Side-chain recognition between an antibody Fv and a HicB-like antitoxin

The target was a bacterial protein containing a HicB-like antitoxin domain, a type found in toxin-antitoxin systems.

Target sequence, possibly one domain of the protein: MKKDLTYFESLPWRVIIDPERQDDGSVIFVASHPDFDGVLGTGETPEEALTDLYAARRSMIEALLAEGYPVPEPTVTPFAVE

Starting antibody Fv sequence: VH: QVQLQESGPGLVKPSETLSLTCTVSGGSIKGNYNQWGWIRQPPGKGLEWIGSINYEGSPLYNPSLKSRVTISVDTSKNQFSLKMNSMTAADTAVYYCARLKLVLLDLRTRIYVTYFDYWGQGTLVTVSS VL: QSALTQPPSVSGAPGQRVAISCTGSSANIGPDTPVHWYQQLPRTAPKLLIYGSSKRASGVPDRFSGSQSGTSASLVITGLQPEDEADYFCQSRDKKLKAHVFGTGTKVTVL

Folding the sequences together gives this model.
Amino acid sequence: MKKDLTYFESLPWRVIIDPERQDDGSVIFVASHPDFDGVLGTGETPEEALTDLYAARRSMIEALLAEGYPVPEPTVTPFAVE
Amino acid sequence: QVQLQESGPGLVKPSETLSLTCTVSGGSIKGNYNQWGWIRQPPGKGLEWIGSINYEGSPLYNPSLKSRVTISVDTSKNQFSLKMNSMTAADTAVYYCARLKLVLLDLRTRIYVTYFDYWGQGTLVTVSS
Amino acid sequence: QSALTQPPSVSGAPGQRVAISCTGSSANIGPDTPVHWYQQLPRTAPKLLIYGSSKRASGVPDRFSGSQSGTSASLVITGLQPEDEADYFCQSRDKKLKAHVFGTGTKVTVL
Repeated sequence: MKKDLTYFESLPWRVIIDPERQDDGSVIFVASHPDFDGVLGTGETPEEALTDLYAARRSMIEALLAEGYPVPEPTVTPFAVE
Repeated sequence: QVQLQESGPGLVKPSETLSLTCTVSGGSIKGNYNQWGWIRQPPGKGLEWIGSINYEGSPLYNPSLKSRVTISVDTSKNQFSLKMNSMTAADTAVYYCARLKLVLLDLRTRIYVTYFDYWGQGTLVTVSS
Repeated sequence: QSALTQPPSVSGAPGQRVAISCTGSSANIGPDTPVHWYQQLPRTAPKLLIYGSSKRASGVPDRFSGSQSGTSASLVITGLQPEDEADYFCQSRDKKLKAHVFGTGTKVTVL
């Protein structure tokens, strides 16, 4: 099975969005994937940061595939029941 | 610190297959954003990238050599290898193994670059009858 | 023929400035395909000198600098020292060939 851009973008990537207070008192948001090192997005809202994160992720996956590097895959932690 | 060391025969007969191995020490071949490559240099001449491989075993080859080159990786031995078929006198060269590293050059423009940051010492391969 | 062209040799006296050009095409030198430079001392492996067209590798003296304009790149050595006598190669990614390509190489002679 060929793993292409669509495959990697469909994986269950975890997202962390952190508010970051600036010197002028304003807040920006930084979005990241814990399992995808070197990929992050920013924005004035969480939604903008998430959109920017997805653009960064796409760029990184495209670069990794085009240059012959392995693309990371997220670690899925099973949800414990009972 | 990562170190690379080439091993294999220094003499190959015309039409035969070159086989070289590169042993990686001081770090794992499974590192993120790395490839493992082969480059050659005929005596007194320039450098030619032969090909590279990632730790999952997916190779890339120089199109000019692709028909006679096979690169493989053995993660359990922390090694990768080169086989080159149908050797001729024109293939006499110093053969280097090297690490290719992907680096994000500029976050705003999202420019990614690949360069060769660690090199083995090289091994001379002579093709002669 | 190499996809990246360099002059075969340049020379200078100690303390002088020398410049090495690397000429390519839109397929291999541009904003998203910067140039890397390697120094090769006699009978040794190449060593990374400049990456991303202008960034010095760790431990490289600031008398080495790099730049890029259009489809060409340049390595400049100021304050030329006897130990700078070596071969210098540029390298980039060629998007059309899908290959890493090296320049033809330049021998720097210190007079």

The site comprised a target helix, bearing nonpolar M60, A63 and L64 between acidic D52 and E67, the loop from G68 to P72 that followed it, and a second loop around D37. Antibody residues are marked HC (heavy chain) or LC (light chain), unmarked residues belong to the target, and numbering runs sequentially along each chain. All structures and binding outcomes came from computer models, not from measurement. Each step tested substitutions in the reference, the best design up to that point.

The first step, HC Q35Y+Y55G+R110D+Y112E, was predicted to impair binding severely. In the reference, HC Q35 hydrogen-bonded to the E67 backbone, HC Y55 lay against P70, HC R110 formed a salt bridge with D52, and HC Y112 covered M60 and A63. The variant could not be placed reliably. Its new carboxylates probably suited neither the acidic nor the nonpolar parts of the helix, although no single substitution could be blamed.

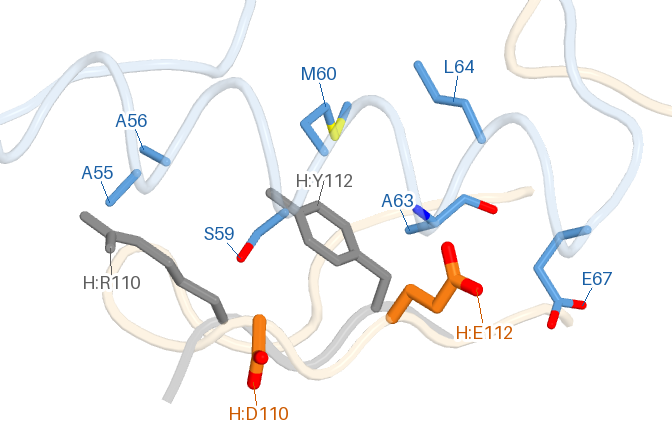
HC R110D and HC Y112E, with old side chains in gray, new ones in orange, and target residues including A56, M60 and A63 in blue. These views use one predicted model apiece and draw its polar contacts as dashes; a bond that most other predictions lack is treated as absent in the text.

In the second step, HC Y33D+R110Y underperformed in silico, and no dependable binding geometry emerged. HC Y33 had bonded to the D37 backbone while touching M60, L64 and P72, a double role that a short, charged aspartate was unlikely to fill. Tyrosine at HC 110, meanwhile, lacked the charge to pair with D52.

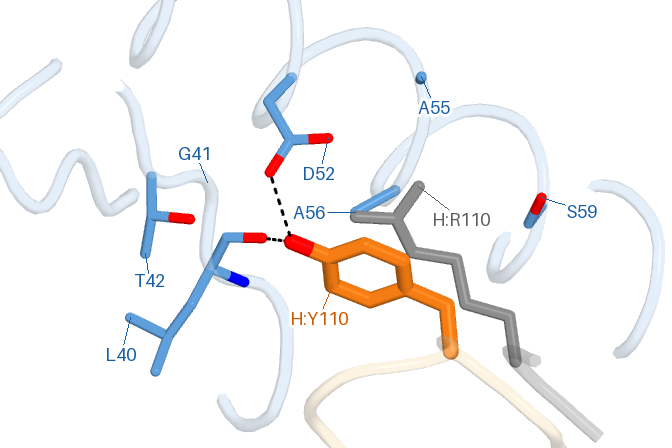
HC R110Y beside target residues D52, A56 and S59.

HC L102R+Y112L, the third step, gave a much poorer predicted binder. HC L102 had rested on M60, L64 and Y69, next to the patch covered by HC Y112. The model left the new contacts uncertain, but burying a charged arginine on this hydrophobic surface would plausibly be costly.

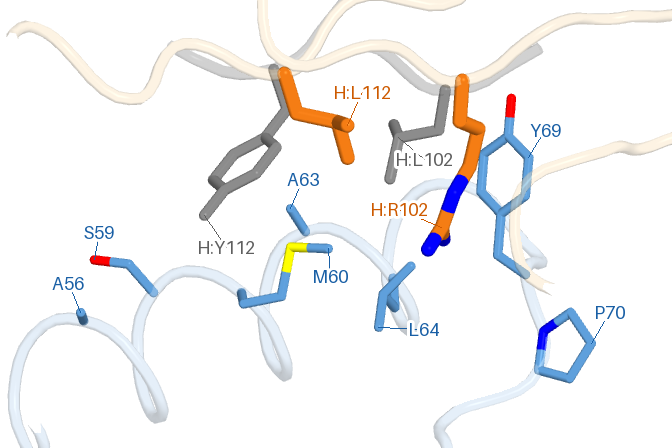
HC L102R and HC Y112L with target residues M60, A63, L64 and Y69.

The fourth step took HC Y112L alone and was predicted to impair binding, though less than the pair had, which implied that the arginine had added harm of its own. Branched leucine may have fitted against M60 and A63 less well than the flat ring, but no trustworthy complex was available to confirm this.

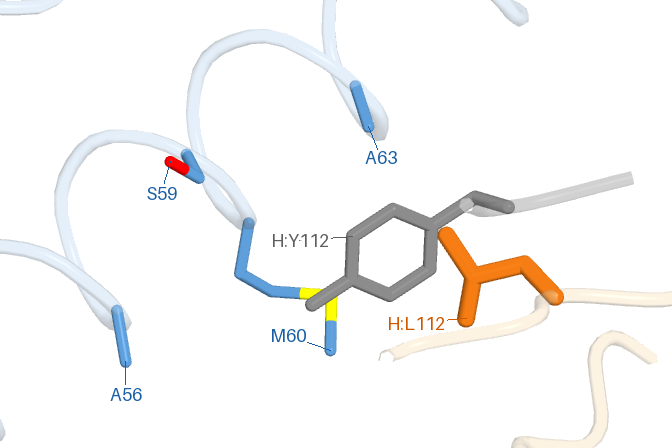
HC Y112L near target residues S59, M60 and A63.

With HC Y33M+K101W+L102E+R110K, the fifth step underperformed badly in silico and yielded no settled arrangement. Methionine lacked the hydroxyl with which HC Y33 could bond to the D37 backbone, and glutamate brought charge to where HC L102 had met M60, L64 and Y69. These seemed likelier causes than the change at HC K101, which had only grazed Y69, or the lysine that preserved the charge facing D52.

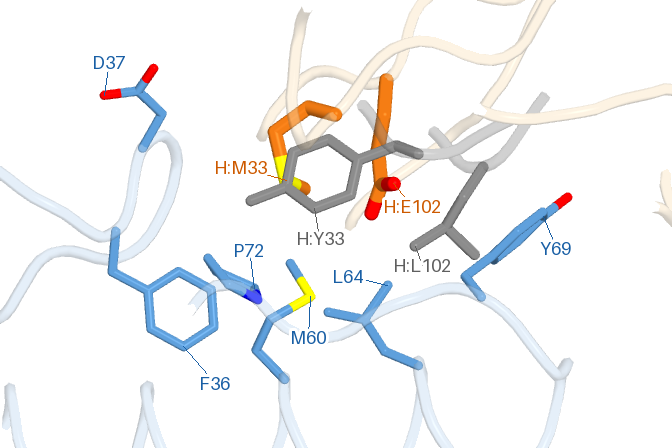
HC Y33M and HC L102E among target residues D37, M60, L64 and Y69.

The sixth step, HC K101E+L102F+R108L + LC H100R, left predicted binding essentially unchanged. HC F102 kept the leucine's partners and also reached A63 and E67, while LC R100 formed a salt bridge with E67. HC E101 remained marginal, and HC 108 had no consistent partner before or after. HC T114 switched its hydrogen bond from Y69 to E67, and new bonds joined HC Q35 to the G68 backbone and the HC L100 backbone to Y69. The added contacts brought no evident benefit, and the starting design remained the reference.

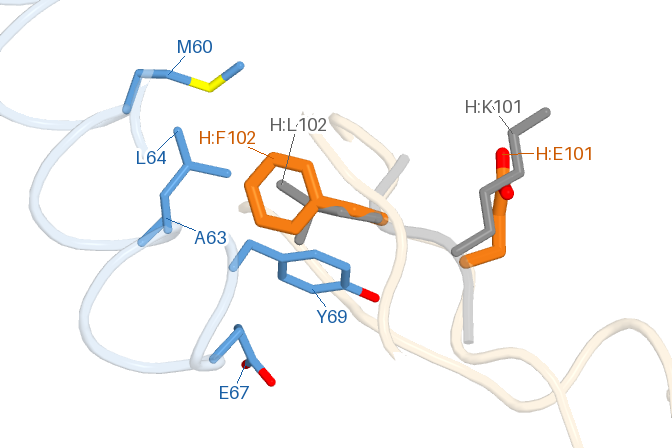
HC L102F and HC K101E with target residues M60, L64, E67 and Y69.

HC N34S+N54G+Y55K+L102S made a far poorer predicted binder in the seventh step, with no credible placement on the target. HC N34 had been peripheral, but HC N54 had bonded to the G68 backbone and, together with HC Y55, lain against P70. Stripping these groups while shrinking HC L102 to a polar serine probably weakened the hold on both loop and helix.

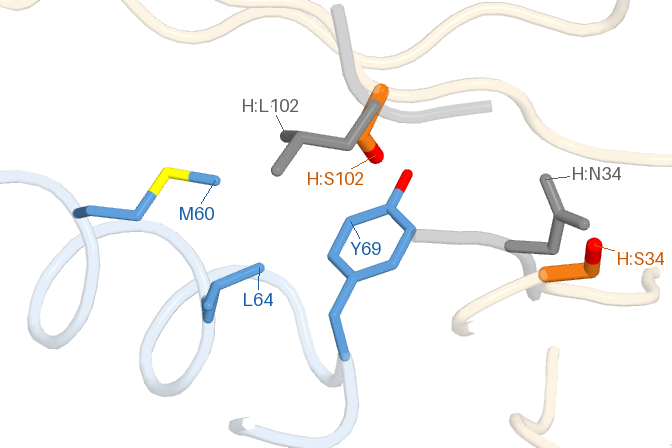
HC L102S and HC N34S near target residues M60, L64 and Y69.

In the eighth step, HC N34S+Y112S outperformed the reference in silico by a wide margin and replaced it. The local contacts did not explain this: HC S34 only brushed Y69 and P70, as the asparagine had, and HC S112 gave up M60 and A63. Elsewhere, HC L107 settled against G38 and L40 and HC L100 against Y69, while HC Y33 left M60 and P72 and HC E56 left P70. The smaller side chains may have let the antibody loops seat differently, but their contributions could not be separated.

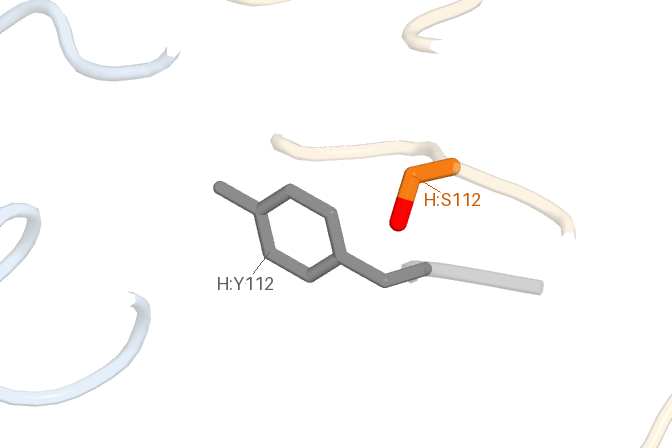
The antibody side chains exchanged in HC Y112S.

The ninth step, HC Y33V+N54L+K101P+L104E, was predicted to impair binding greatly, and its interface could not be resolved. Valine and leucine could not reproduce the side-chain hydrogen bonds from HC Y33 and HC N54 to the backbones of G38 and G68. Proline may also have distorted the third heavy-chain binding loop, and glutamate put charge where HC L104 had touched G38.

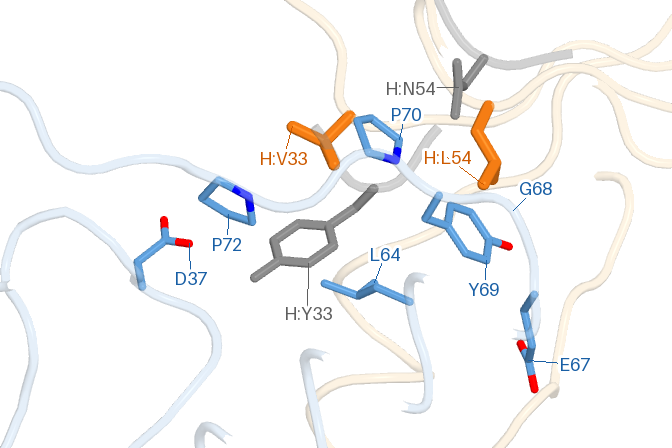
HC Y33V and HC N54L with target residues D37, L64, G68 and P70.

HC L104I, the tenth step, produced a better predicted binder and became the reference. Isoleucine retained the contact with G38 and added M60. Nearby, HC Y33 gained a hydrogen bond to the D37 side chain, and HC L107 reached V39. Since the two isomers are similarly hydrophobic, the advantage probably lay in shape.

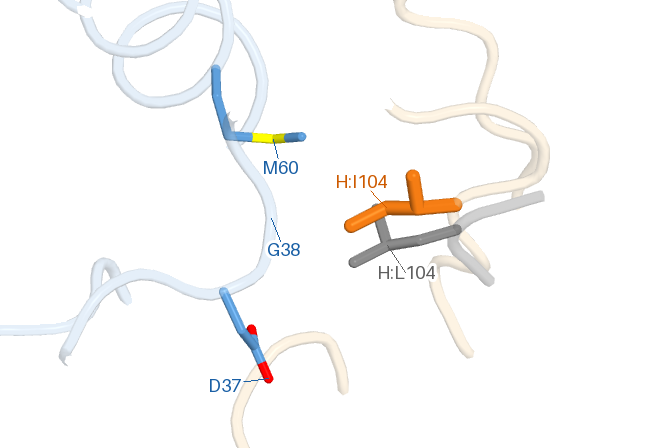
HC L104I beside target residues D37, G38 and M60.

The same exchange two positions earlier, HC L102I, strongly underperformed in silico in the eleventh step. Isoleucine kept Y69 and added L64, and LC R93 gained a salt bridge with E67, none of which accounted for the result. However, HC Y33 traded its bonds to the D37 side chain and G38 backbone for one to the D37 backbone, and HC L107 lost V39. Branching close to the main chain may have disturbed these neighbouring contacts.

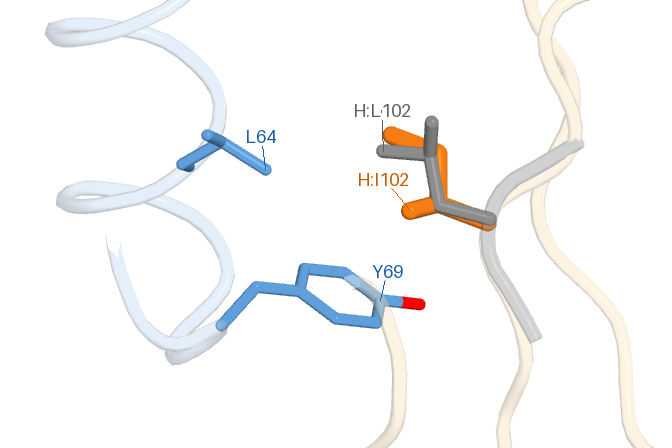
HC L102I beside target residues L64 and Y69.

The twelfth step combined HC N54D+L100R+L102F + LC R93F and gave a much poorer predicted binder of uncertain orientation. Aspartate could not donate the hydrogen bond from HC N54 to the G68 backbone, arginine replaced a nonpolar contact with Y69, and LC F93 removed a positive charge beside E67. HC L102F had been tolerated in the sixth step, albeit in different company, so suspicion fell more on the others.

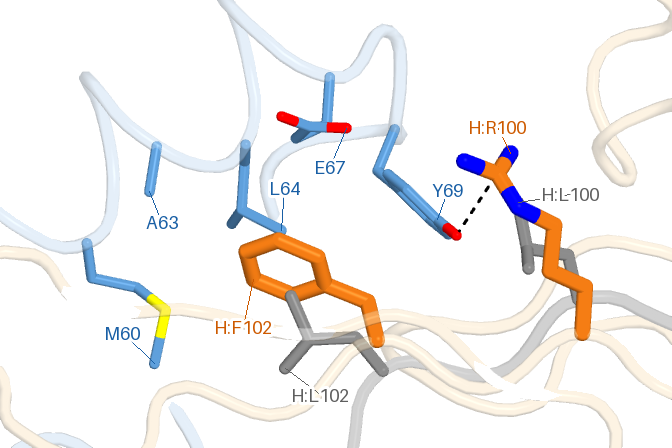
HC L102F and HC L100R with target residues M60, L64, E67 and Y69.

In the thirteenth step, HC N32Q+K101E+R110S+S112Y was predicted to improve binding, and all four were carried forward. The longer HC Q32 bonded to the P70 backbone and lay against P72, residues that asparagine had scarcely reached. HC S110 surrendered the arginine's salt bridge with D52 but bonded to the A56 backbone and touched S59 and M60. The restored HC Y112 met A63 and hydrogen-bonded to E67, while HC E101 stayed at the fringe of Y69.

Further along the site, HC L107 formed a main-chain hydrogen bond with the L40 backbone, and HC R108 bonded to T42 while losing a salt bridge with E20. A small residue at HC 110 may have let this loop lie closer to the target, although the gain could be assigned only to the whole set.

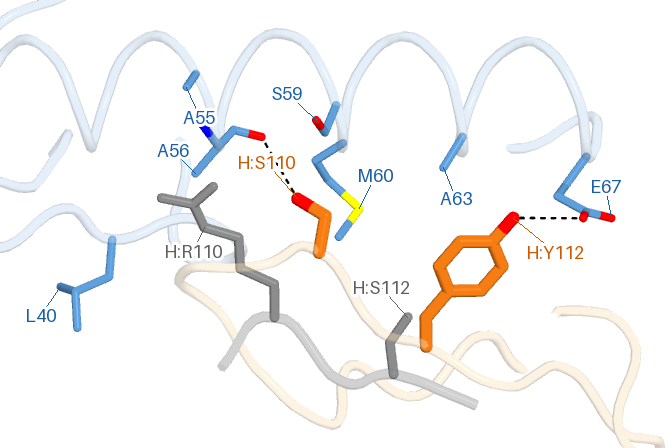
HC R110S and HC S112Y along target residues A56, S59, M60, A63 and E67.

HC S110P+Y112F+T114L + LC R93K underperformed heavily in silico in the fourteenth step, leaving no reliable model of the complex. The substitutions removed the hydroxyls of HC S110 and HC Y112, residues that had bonded to A56 and E67, and enlarged HC T114 beside Y69. Lysine kept the charge of LC R93 but perhaps could not engage both E67 and the A66 backbone as arginine had.

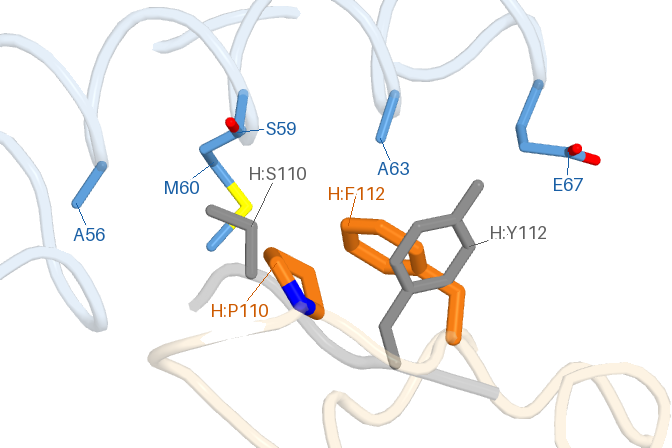
HC Y112F and HC S110P near target residues A56, M60, A63 and E67.

A far poorer predicted binder was the result when the fifteenth step introduced its set.

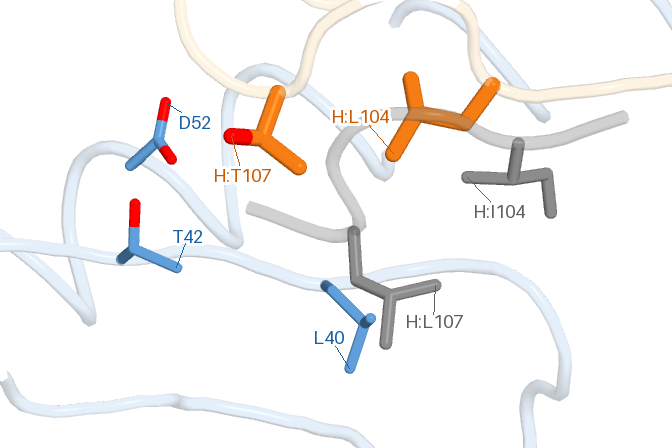
HC L107T and HC I104L with target residues L40, T42 and D52.

HC E56T, the sixteenth step, made no appreciable difference to predicted binding and was not retained. Glutamate had rested against P70, whereas the shorter threonine hardly reached it, suggesting that this contact contributed little.

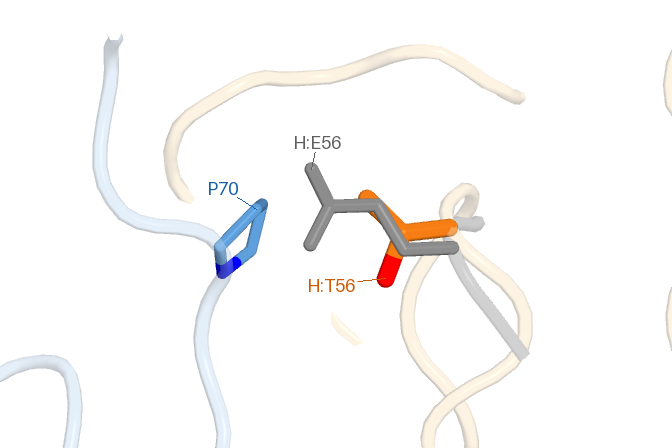
HC E56T beside target residue P70.

In the seventeenth step, HC N54K was predicted to impair binding sharply, and the antibody could no longer be positioned with confidence. Asparagine had bonded to the G68 backbone while fitting against P70, a geometry that a long, charged lysine probably could not match. This agreed with the losses seen when glycine, leucine or aspartate occupied the position in combinations.

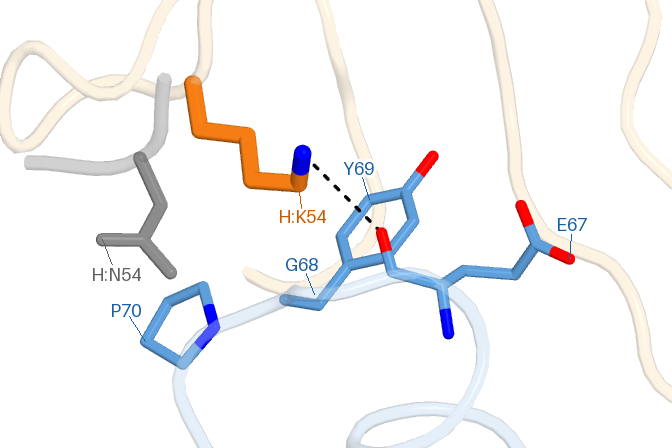
HC N54K near target residues E67, G68, Y69 and P70.

The best design was the reference established in the thirteenth step, a far better predicted binder than the starting Fv. It carried HC N32Q+N34S+K101E+L104I+R110S, with HC 112 back at tyrosine and the light chain unchanged. It kept the residues that the fifteenth step, HC I104L+L107T+T114R + LC R93Q, had replaced. In that variant the antibody shifted: HC L104 lost G38 and M60, HC T107 lost the packing along G38 to L40 and its backbone bond, and LC Q93 released A66 and E67. A new salt bridge from HC R114 to E67 evidently did not compensate.

Final sequence: VH: QVQLQESGPGLVKPSETLSLTCTVSGGSIKGQYSQWGWIRQPPGKGLEWIGSINYEGSPLYNPSLKSRVTISVDTSKNQFSLKMNSMTAADTAVYYCARLELVILDLRTSIYVTYFDYWGQGTLVTVSS VL: QSALTQPPSVSGAPGQRVAISCTGSSANIGPDTPVHWYQQLPRTAPKLLIYGSSKRASGVPDRFSGSQSGTSASLVITGLQPEDEADYFCQSRDKKLKAHVFGTGTKVTVL

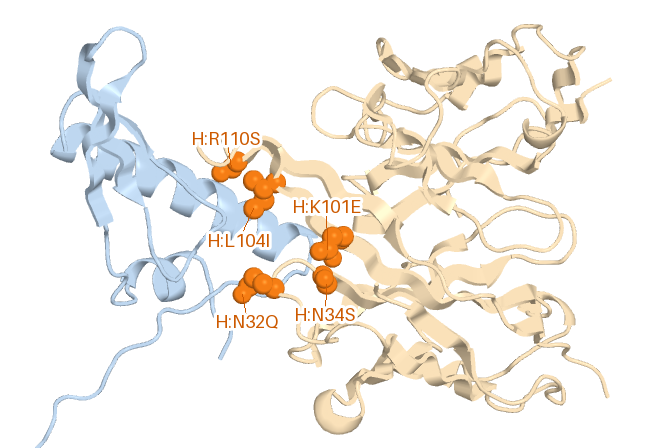
The whole final complex, with the target in pale blue, the antibody in pale orange, and side chains that differ from the start as orange spheres.

The predictions favored a binder that surrounded a nonpolar centre with well-placed hydrogen bonds. On the G68 to P72 loop, these came from the amides of HC N54 and HC Q32, with HC Q35 bonding to the adjacent E67 backbone; the evidence was most direct for HC N54. On the D37 to L40 loop, the preferred design used tyrosine at HC 33, isoleucine at HC 104 and leucine at HC 107, while leucine at HC 102 covered Y69. Along the helix, it placed HC R108 at D52, a small serine at HC 110, and HC Y112 and LC R93 at E67. The predictions disfavored isoleucine at HC 102, lysine at HC 54 and leucine at HC 112, as well as combinations that put charge on the nonpolar centre, set acids against the helix or removed hydrogen-bond donors.